Shaping a Nanobody Against the ParE Protein of Verrucomicrobiales

A phenylalanine in a loop of the plasmid stabilization system protein ParE, from Verrucomicrobiales, lies where all three binding loops (CDRs) of a 118-residue nanobody meet their target. Basic residues share its loop, and a helix bearing leucines and a methionine runs nearby. Every structure and outcome here is computed, and none has been tested by experiment.

Target sequence: MSSFELTYLADQDLEGIALYTLERWDEDQADKYLSAFDTHFEEIAEGYLHTRSFFKHRDDVRFSKCQKHVVFHLVREDEPPLILAVFHESMELMSRLKNRLEELD

Starting nanobody: QVKLEESGGGLVQAGGSLRLSCAASGSTSNIKSMGWFRQAPGKEREFVADIYLIDDSTYYADSVKGRFTIYRDNYKNTVYLQMNSLKPEDTAVYYCNAEVILYGREYWGQGTQVTVSS

In silico complex, binder last:
Amino acid sequence: MSSFELTYLADQDLEGIALYTLERWDEDQADKYLSAFDTHFEEIAEGYLHTRSFFKHRDDVRFSKCQKHVVFHLVREDEPPLILAVFHESMELMSRLKNRLEELD
Amino acid sequence: QVKLEESGGGLVQAGGSLRLSCAASGSTSNIKSMGWFRQAPGKEREFVADIYLIDDSTYYADSVKGRFTIYRDNYKNTVYLQMNSLKPEDTAVYYCNAEVILYGREYWGQGTQVTVSS
Repeated sequence: MSSFELTYLADQDLEGIALYTLERWDEDQADKYLSAFDTHFEEIAEGYLHTRSFFKHRDDVRFSKCQKHVVFHLVREDEPPLILAVFHESMELMSRLKNRLEELD
Repeated sequence: QVKLEESGGGLVQAGGSLRLSCAASGSTSNIKSMGWFRQAPGKEREFVADIYLIDDSTYYADSVKGRFTIYRDNYKNTVYLQMNSLKPEDTAVYYCNAEVILYGREYWGQGTQVTVSS
């Protein structure tokens, strides 16, 4: 059983990042950038990482920064944390997150 | 940089109503919430209401529940506070607040005076 889970769309986010970095950076730089996400997700799952609550009045939708990307995740009762999105910090984060939250319903 | 402009304050008799408006301009695409705080003379600034722009969820201070309603124009970066059944203890300077997602930055308006006479 994995310590964290990704939505289909979060997995697609990572594939897009991989394609972008491998086209534009040398392989070592790209590998370092991409592997940092795995470490980041493990730290979320183990509770080692300070993450911020998105809503003031509920604390299950959370976010954190990994390099130039913002990671959104959902804390779930009795299940691993669910990675919802990995968005570059320059994106329109609110509209993109809205679409991801709607997909959960 | 976000700029907030409040309007709609004034003098009203107890039991009356006012609607405050707060328009956000500038770099508004990553505002996660907007809301209202108030500060009466000699008191600390206190939370009144906020709304999350992603889903329009709202939260109210207990002292205003059932009397105040926060809402927004879906297409503008403008938030409204409808204040009904006003009481003298609602007298305060009302400040609009916006919170952006990255870096936890908050922006504040200049404040608008609401005075409720008995």

Numbering is sequential along each chain, not by an antibody scheme. The phenylalanine is target Phe54, and the binder initially meets it with Lys32 of CDR1, Tyr52 and Ile54 of CDR2, and Ile101 of CDR3. Each variant is made from the incumbent, the best design so far, and compared with it. All replacements are in the binder.

1. The first variant combines Ile54Phe and Ile101Val. Binder Ile54 rests against target Phe54, Phe55, Leu97 and Lys98, and binder Ile101 against target Phe54, Phe63, Phe72 and Met94. Next to the incumbent, this variant is predicted to bind far worse. No reliable bound arrangement emerges. The ring may crowd one hydrophobic patch, or the valine may underfill the other.

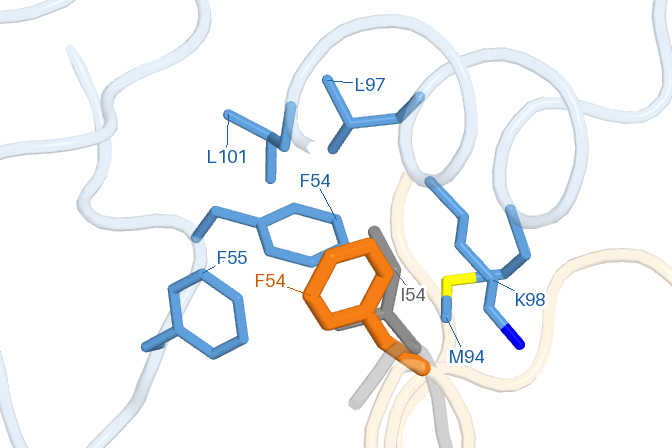
Ile54Phe near target Phe54, Phe55 and Leu97, with the old side chain gray, the new one orange and target residues blue. In every panel, a dashed line is a polar contact in that particular model; the discussion ignores those that don't recur across predictions.

2. Ser33Asp changes a CDR1 residue with no lasting target contact, while Ile54Val shortens the side chain lying on target Phe54, Phe55, Leu97 and Lys98. The pair boosts predicted affinity and becomes the incumbent. Asp33 forms a salt bridge with target Lys56, and Val54 keeps the old contacts while adding target Met94 and Leu101. Charge pairing and a closer fit to the helix may both contribute.

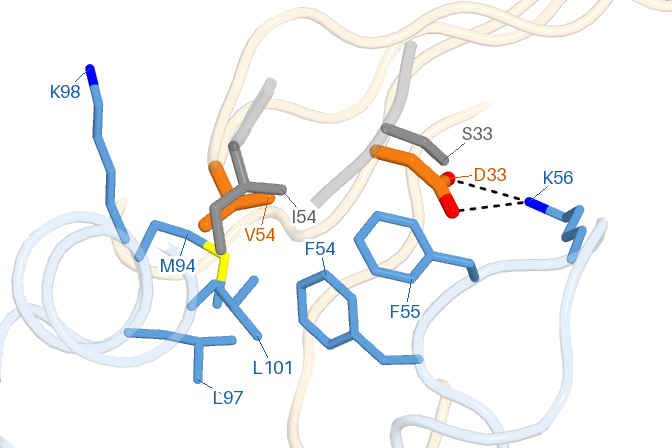
Ile54Val and Ser33Asp, with target Phe54, Phe55, Lys56 and Met94 to Leu101 of the helix.

3. Lys32Arg is paired with Asp55Leu. Binder Lys32 hydrogen-bonds to the backbone of target Phe54 and lies against that residue and Phe63, while binder Asp55 only grazes target Phe55. Under these replacements, the modelled interface becomes weaker. Arg32 retains contact with Phe54 but loses the hydrogen bond and Phe63. Leu55 reaches target Leu101, yet binder Val54 leaves target Phe55 and Leu97, and binder Arg72 nears the like charge of target Lys98. These costs apparently outweigh the new packing.

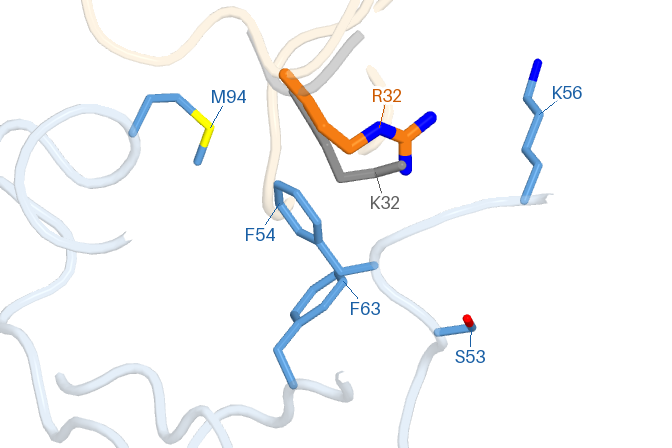
Lys32Arg beside target Phe54, Lys56 and Phe63.

4. Asn30Trp and Tyr59Phe come together. Binder Asn30 hydrogen-bonds to the backbone of target Met91 and Leu93 and leans on Leu93, and binder Tyr59 lies against target His57. Predicted binding drops steeply, and the model finds no dependable placement for the nanobody. Tryptophan may be too large for a spot so near the target backbone, although the lost tyrosine hydroxyl cannot be excluded.

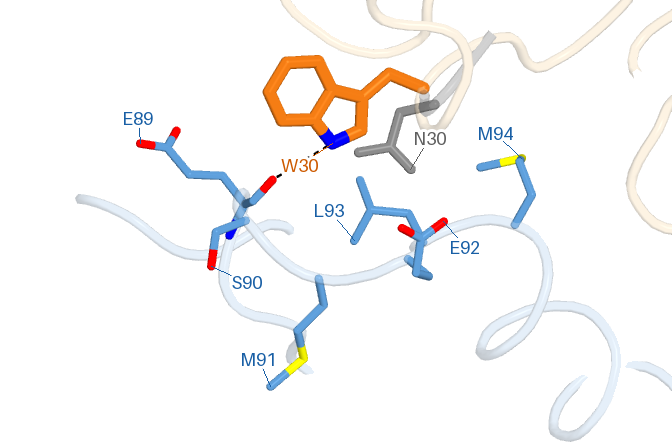
Asn30Trp beside target residues Glu89 through Met94.

5. Ile31Trp enlarges a CDR1 residue that just brushes target Met94. The variant is predicted to bind about as well as the incumbent, which is retained. Trp31 makes the same marginal contact, suggesting that this side chain points largely away from the interface.

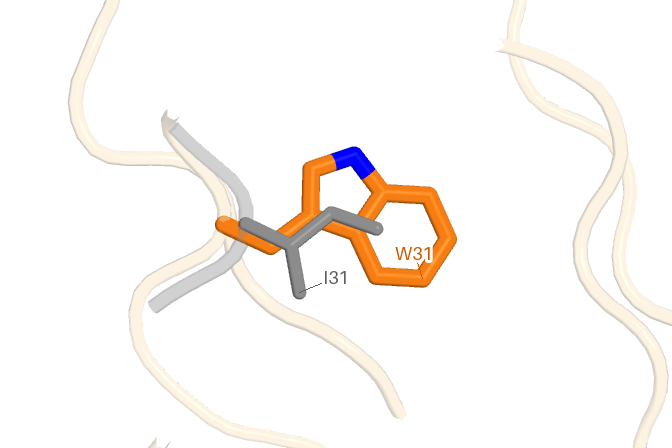
Ile31Trp, with no target residue close enough to be drawn.

6. Leu53Met alters a CDR2 residue that has no consistent contact with the target. The replacement boosts predicted affinity and is carried forward. Met53 lightly touches target Met94. Its flexible, unbranched chain may settle more easily against the helix, though so faint a contact explains the gain only in part.

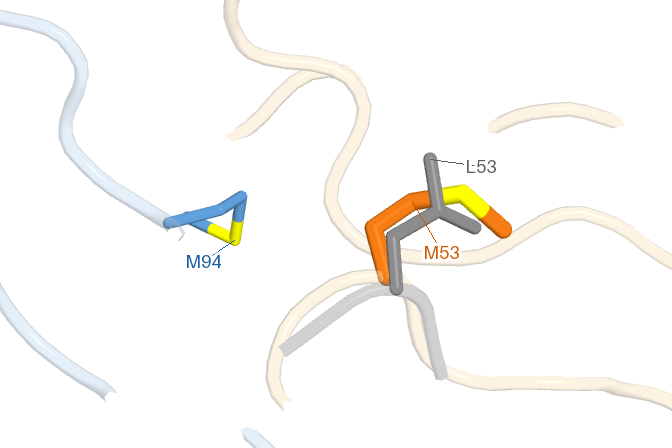
Leu53Met beside target Met94.

7. Lys32Glu reverses the charge of the residue that bonds to the backbone of target Phe54 and packs against Phe54 and Phe63. The modelled interface becomes much weaker, with no trustworthy bound structure. Glutamate cannot donate a hydrogen bond to a backbone carbonyl. Since arginine also loses this bond in variant 3, the position probably needs the particular reach and shape of lysine as well as a donor group.

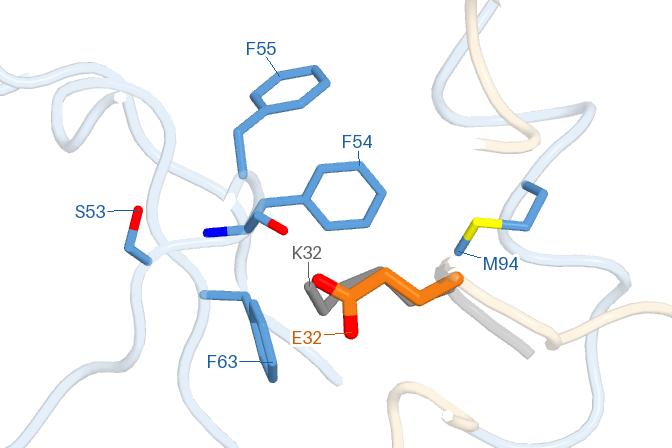
Lys32Glu near target Phe54, Phe63 and Met94.

8. Asp33Pro replaces the salt-bridge partner of target Lys56, and Val54Ile restores the original residue against target Phe54, Phe55, Leu97, Lys98 and Leu101. Predicted binding falls sharply. Pro33 scarcely reaches Lys56, Ile54 misses target Leu101, and binder Lys32 loses target Phe63. Both gains of variant 2 are undone, and proline may also distort CDR1, so the blame cannot be divided.

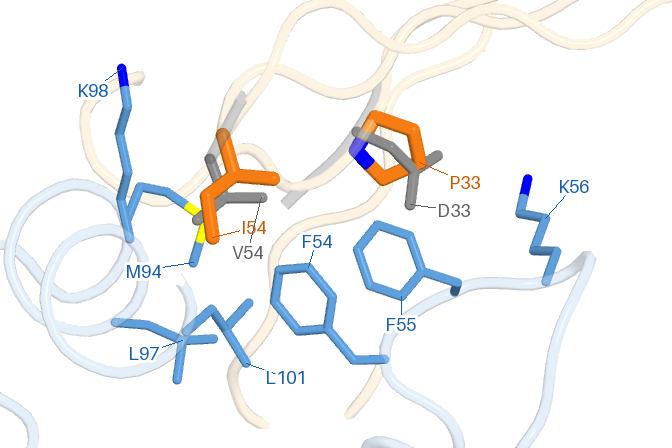
Val54Ile and Asp33Pro, with target Phe54, Phe55, Lys56 and Leu101.

9. Ile31Met changes the residue at the edge of target Met94, and Tyr59Ser removes the ring lying on target His57. Next to the incumbent, the variant is expected to bind worse. Both new residues keep those contacts, while binder Tyr103 loses a hydrogen bond to target Lys65. Because position 31 tolerates tryptophan, the likelier cause is that serine offers the histidine less surface.

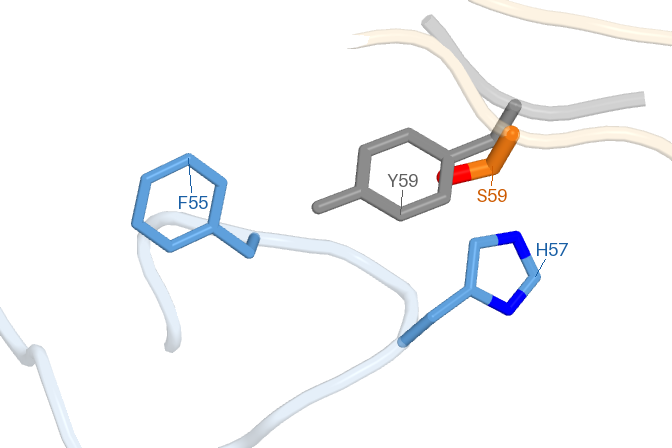
Tyr59Ser near target Phe55 and His57.

10. Asp55Trp and Gly104Tyr add rings where the binder only skims target Phe55 and Arg52, respectively. The pair severely compromises predicted affinity. Trp55 spreads over target Phe54, Phe55 and the helix, bonding to the Met94 backbone. Tyr104 meets target Arg52, Phe63 and Ser64 and bonds to the Lys65 backbone. However, binder Asn30 loses target Leu93, binder Val54 loses target Phe54, and binder Lys32 approaches the positive target Lys56. The rings seem to win their contacts by displacing better ones.

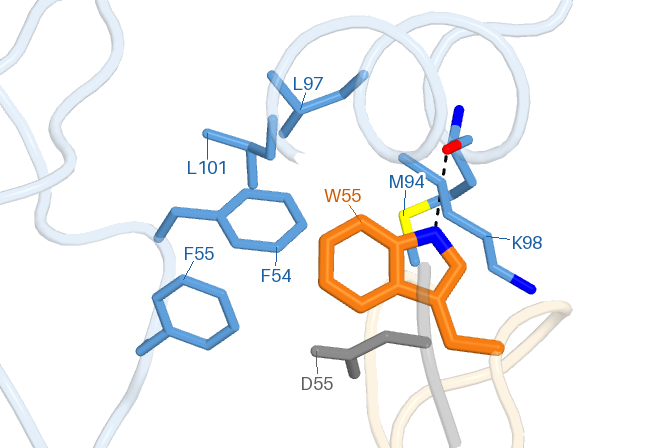
Asp55Trp among target Phe54, Phe55, Met94, Leu97, Lys98 and Leu101.

11. Val100Asp and Ile101Leu are neighbors in CDR3. Binder Val100 has no stable target contact, whereas Ile101 sits among target Phe54, Phe63, Phe72 and Met94. The modelled interface becomes stronger, and both replacements are kept. Binder Leu101 holds those contacts, adds target Leu93 and hydrogen-bonds through its backbone to target Arg52, which Asp100 lightly touches. Binder Leu102 also gains target Leu93, although Tyr103 loses its bond to target Lys65. Leucine's branching may fit the pocket better, and the acid may suit the basic surroundings.

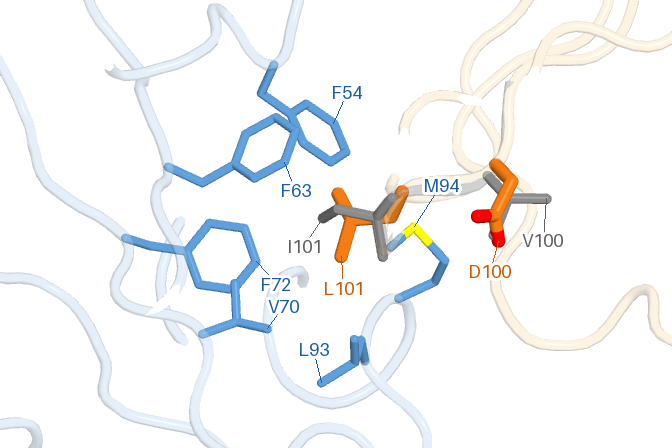
Ile101Leu and Val100Asp, with target Phe54, Phe63, Val70, Phe72, Leu93 and Met94.

12. Ile31Tyr and Met53Arg both border target Met94, which binder Ile31 grazes and binder Met53 now packs against. Predicted binding drops greatly. The new residues touch Met94 much as before, but binder Lys32 loses it and nears target Lys56, while binder Val54 and Phe47 lose target Leu101 and His57, respectively. Given the tolerance of position 31, the main suspect is the charge that arginine brings to a hydrophobic contact.

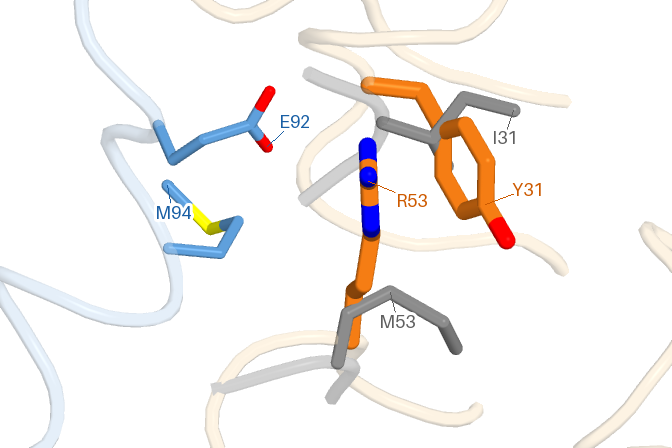
Met53Arg and Ile31Tyr near target Glu92 and Met94.

13. Glu99Lys reverses the charge of a CDR3 residue that forms salt bridges with target Arg52 and Lys56. The variant is predicted to bind worse than the incumbent. Lys99 loses both bridges and sits near Lys56, which exchanges binder Asp33 for binder Asp50 as a partner. Repulsion at this basic loop is the probable cause.

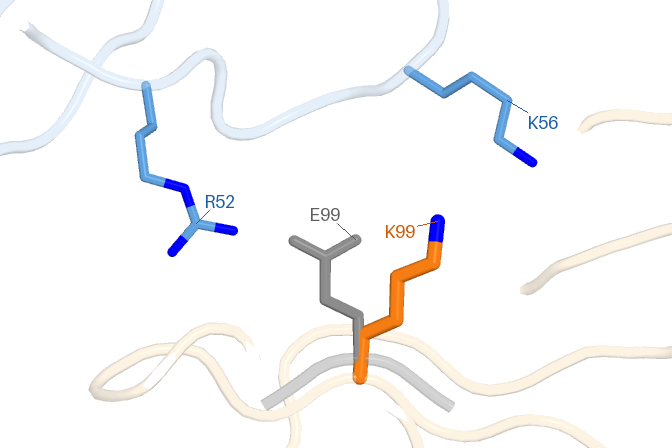
Glu99Lys beside target Arg52 and Lys56.

14. Leu101Asn is combined with Tyr103Phe. Binder Leu101 fills the pocket lined by target Phe54, Phe63, Phe72, Leu93 and Met94, while binder Tyr103 skims target Arg52 and Lys65. These replacements badly compromise predicted affinity. Asn101 keeps no steady contact, Phe103 settles on target Phe63, Ser64, Lys65 and Val70, and the nanobody shifts, drawing its Tyr52 and Val54 off target Phe54. A polar amide probably cannot anchor CDR3 among these nonpolar side chains.

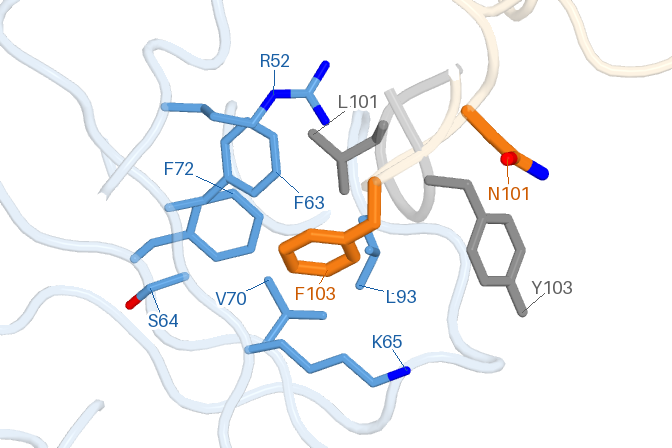
Leu101Asn and Tyr103Phe, with target Arg52, Phe63, Lys65, Val70, Phe72 and Leu93.

15. Asp100Gln removes the acid that brushes target Arg52, and Leu101Trp enlarges the occupant of the same hydrophobic pocket. The modelled interface becomes far weaker. Gln100 makes no lasting contact. Trp101 keeps the backbone bond to Arg52 and reaches target Val70 but loses target Phe54, and binder Leu102 lifts off target Glu89 and Leu93. The indole may be too large to seat properly, although the lost charge could also matter.

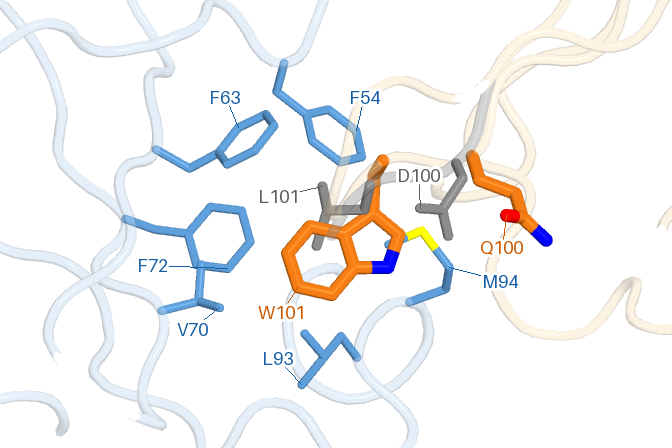
Leu101Trp and Asp100Gln, with target Phe54, Phe63, Val70, Phe72, Leu93 and Met94.

16. Asn30Asp and Tyr59Val change binder residues that rest on target Leu93 and His57, respectively. Predicted binding declines. Asp30 loses its contact, while Val59 still touches His57. A carboxylate may be unwelcome beside the leucine, and valine, like serine earlier, may cover the histidine less well than tyrosine does.

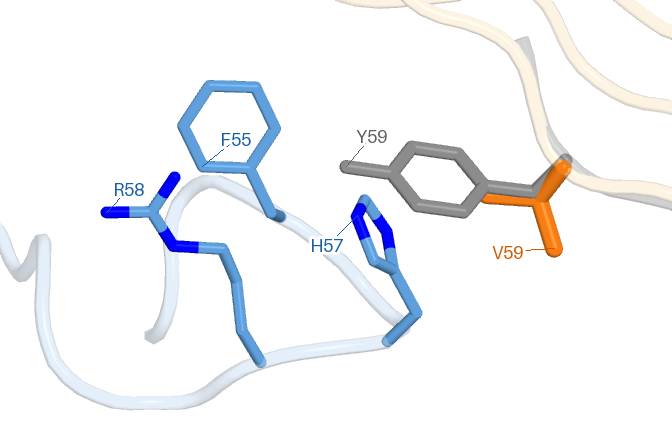
Tyr59Val near target Phe55, His57 and Arg58.

17. Ile31Asp alters the marginal contact with target Met94. It accompanies Tyr52Gln, which removes a ring that lies on target Phe54 and Phe55 and hydrogen-bonds to the backbone of target Lys56. The variant is expected to bind worse than the incumbent. Asp31 still grazes Met94, but Gln52 keeps only Phe55, and binder Glu99 loses its bridge to Lys56. Tyrosine probably suits this loop because it supplies both an aromatic face and a hydrogen bond.

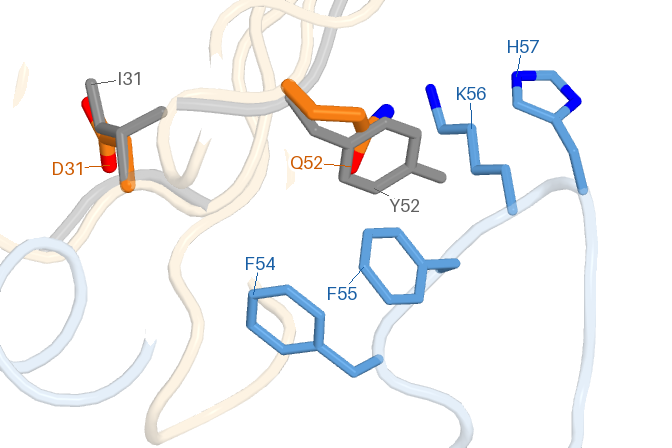
Tyr52Gln and Ile31Asp, with target Phe54, Phe55, Lys56 and His57.

18. Asp55Arg reverses the charge of the residue that lightly touches target Phe55. The replacement greatly compromises predicted affinity. Arg55 packs against target Leu101 and bonds to its backbone, while binder Val54 loses target Phe55. Leucine and tryptophan at position 55 also reach that leucine as Val54 loses contacts, suggesting that a bulky residue here unseats its neighbor.

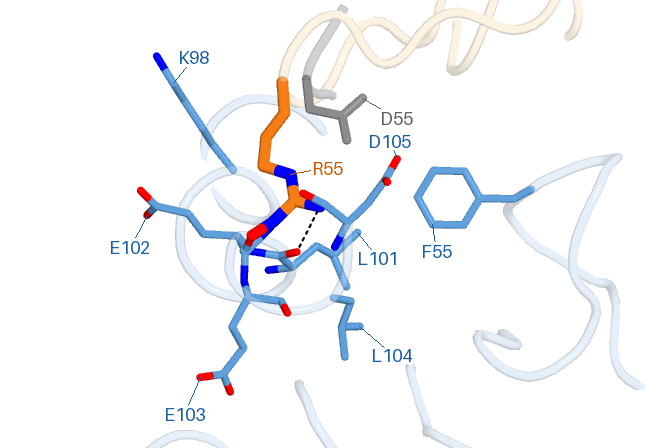
Asp55Arg near target Phe55, Lys98 and Leu101 through Asp105.

19. Asp55Asn and Tyr103Asp change binder residues that make only faint contact, the first with target Phe55 and the second with target Arg52 and Lys65. The modelled interface becomes stronger, and this variant becomes the incumbent. Asn55 behaves like the aspartate, and Asp103 has no steady partner. Elsewhere, binder Leu101 gains target Val70 and binder Glu106 forms a salt bridge with target Lys56. The benefit may be indirect, through a better-seated, more acidic CDR3, and neither replacement can be credited alone.

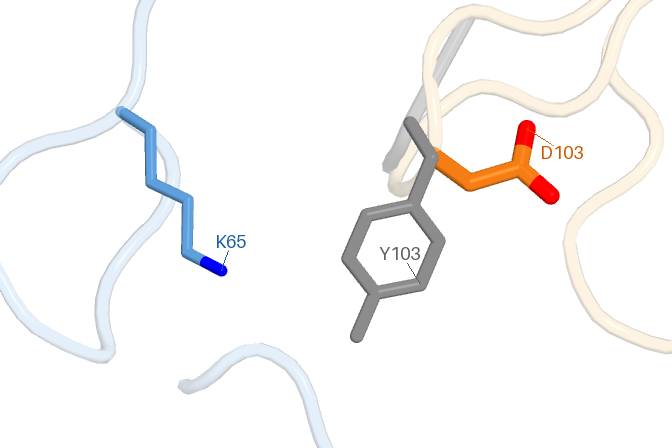
Tyr103Asp near target Lys65.

Variant 19 is the best design overall, carrying Ser33Asp, Leu53Met, Ile54Val, Asp55Asn, Val100Asp, Ile101Leu and Tyr103Asp. It is predicted to bind far better than the starting nanobody, through a confidently modelled interface.

Final nanobody: QVKLEESGGGLVQAGGSLRLSCAASGSTSNIKDMGWFRQAPGKEREFVADIYMVNDSTYYADSVKGRFTIYRDNYKNTVYLQMNSLKPEDTAVYYCNAEDLLDGREYWGQGTQVTVSS

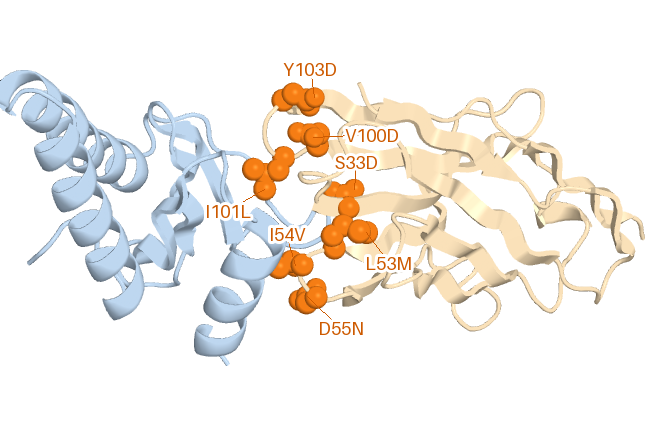
The final complex, with the target pale blue, the binder pale orange and side chains that differ from the start as orange spheres.

The predictions favor a binder that surrounds target Phe54 with closely fitted side chains. Binder position 32 calls for lysine to bond to its backbone, and position 52 for tyrosine to cover target Phe54 and Phe55. Valine at binder position 54 and methionine at 53 suit the helix around target Met94, while a medium-sized aliphatic residue at binder position 101, preferably leucine, fills the pocket by target Phe63, Val70 and Phe72. The basic target loop favors acids, with binder Asp33, Glu99 and Glu106 pairing with its Lys56, and Glu99 also with its Arg52. Tyrosine at binder position 59 is the preferred partner for target His57, whereas position 31 appears permissive.

The predictions argue against reversing the charge at binder position 32 or 99 and against a bulky residue at 55. With less certainty, since these replacements come in pairs, they also disfavor large rings at binder positions 30, 54, 101 and 104, proline at 33, arginine at 53 and a polar residue at 101. On this target, added contacts appear to help only when the existing grip on Phe54, Phe55 and the helix is preserved.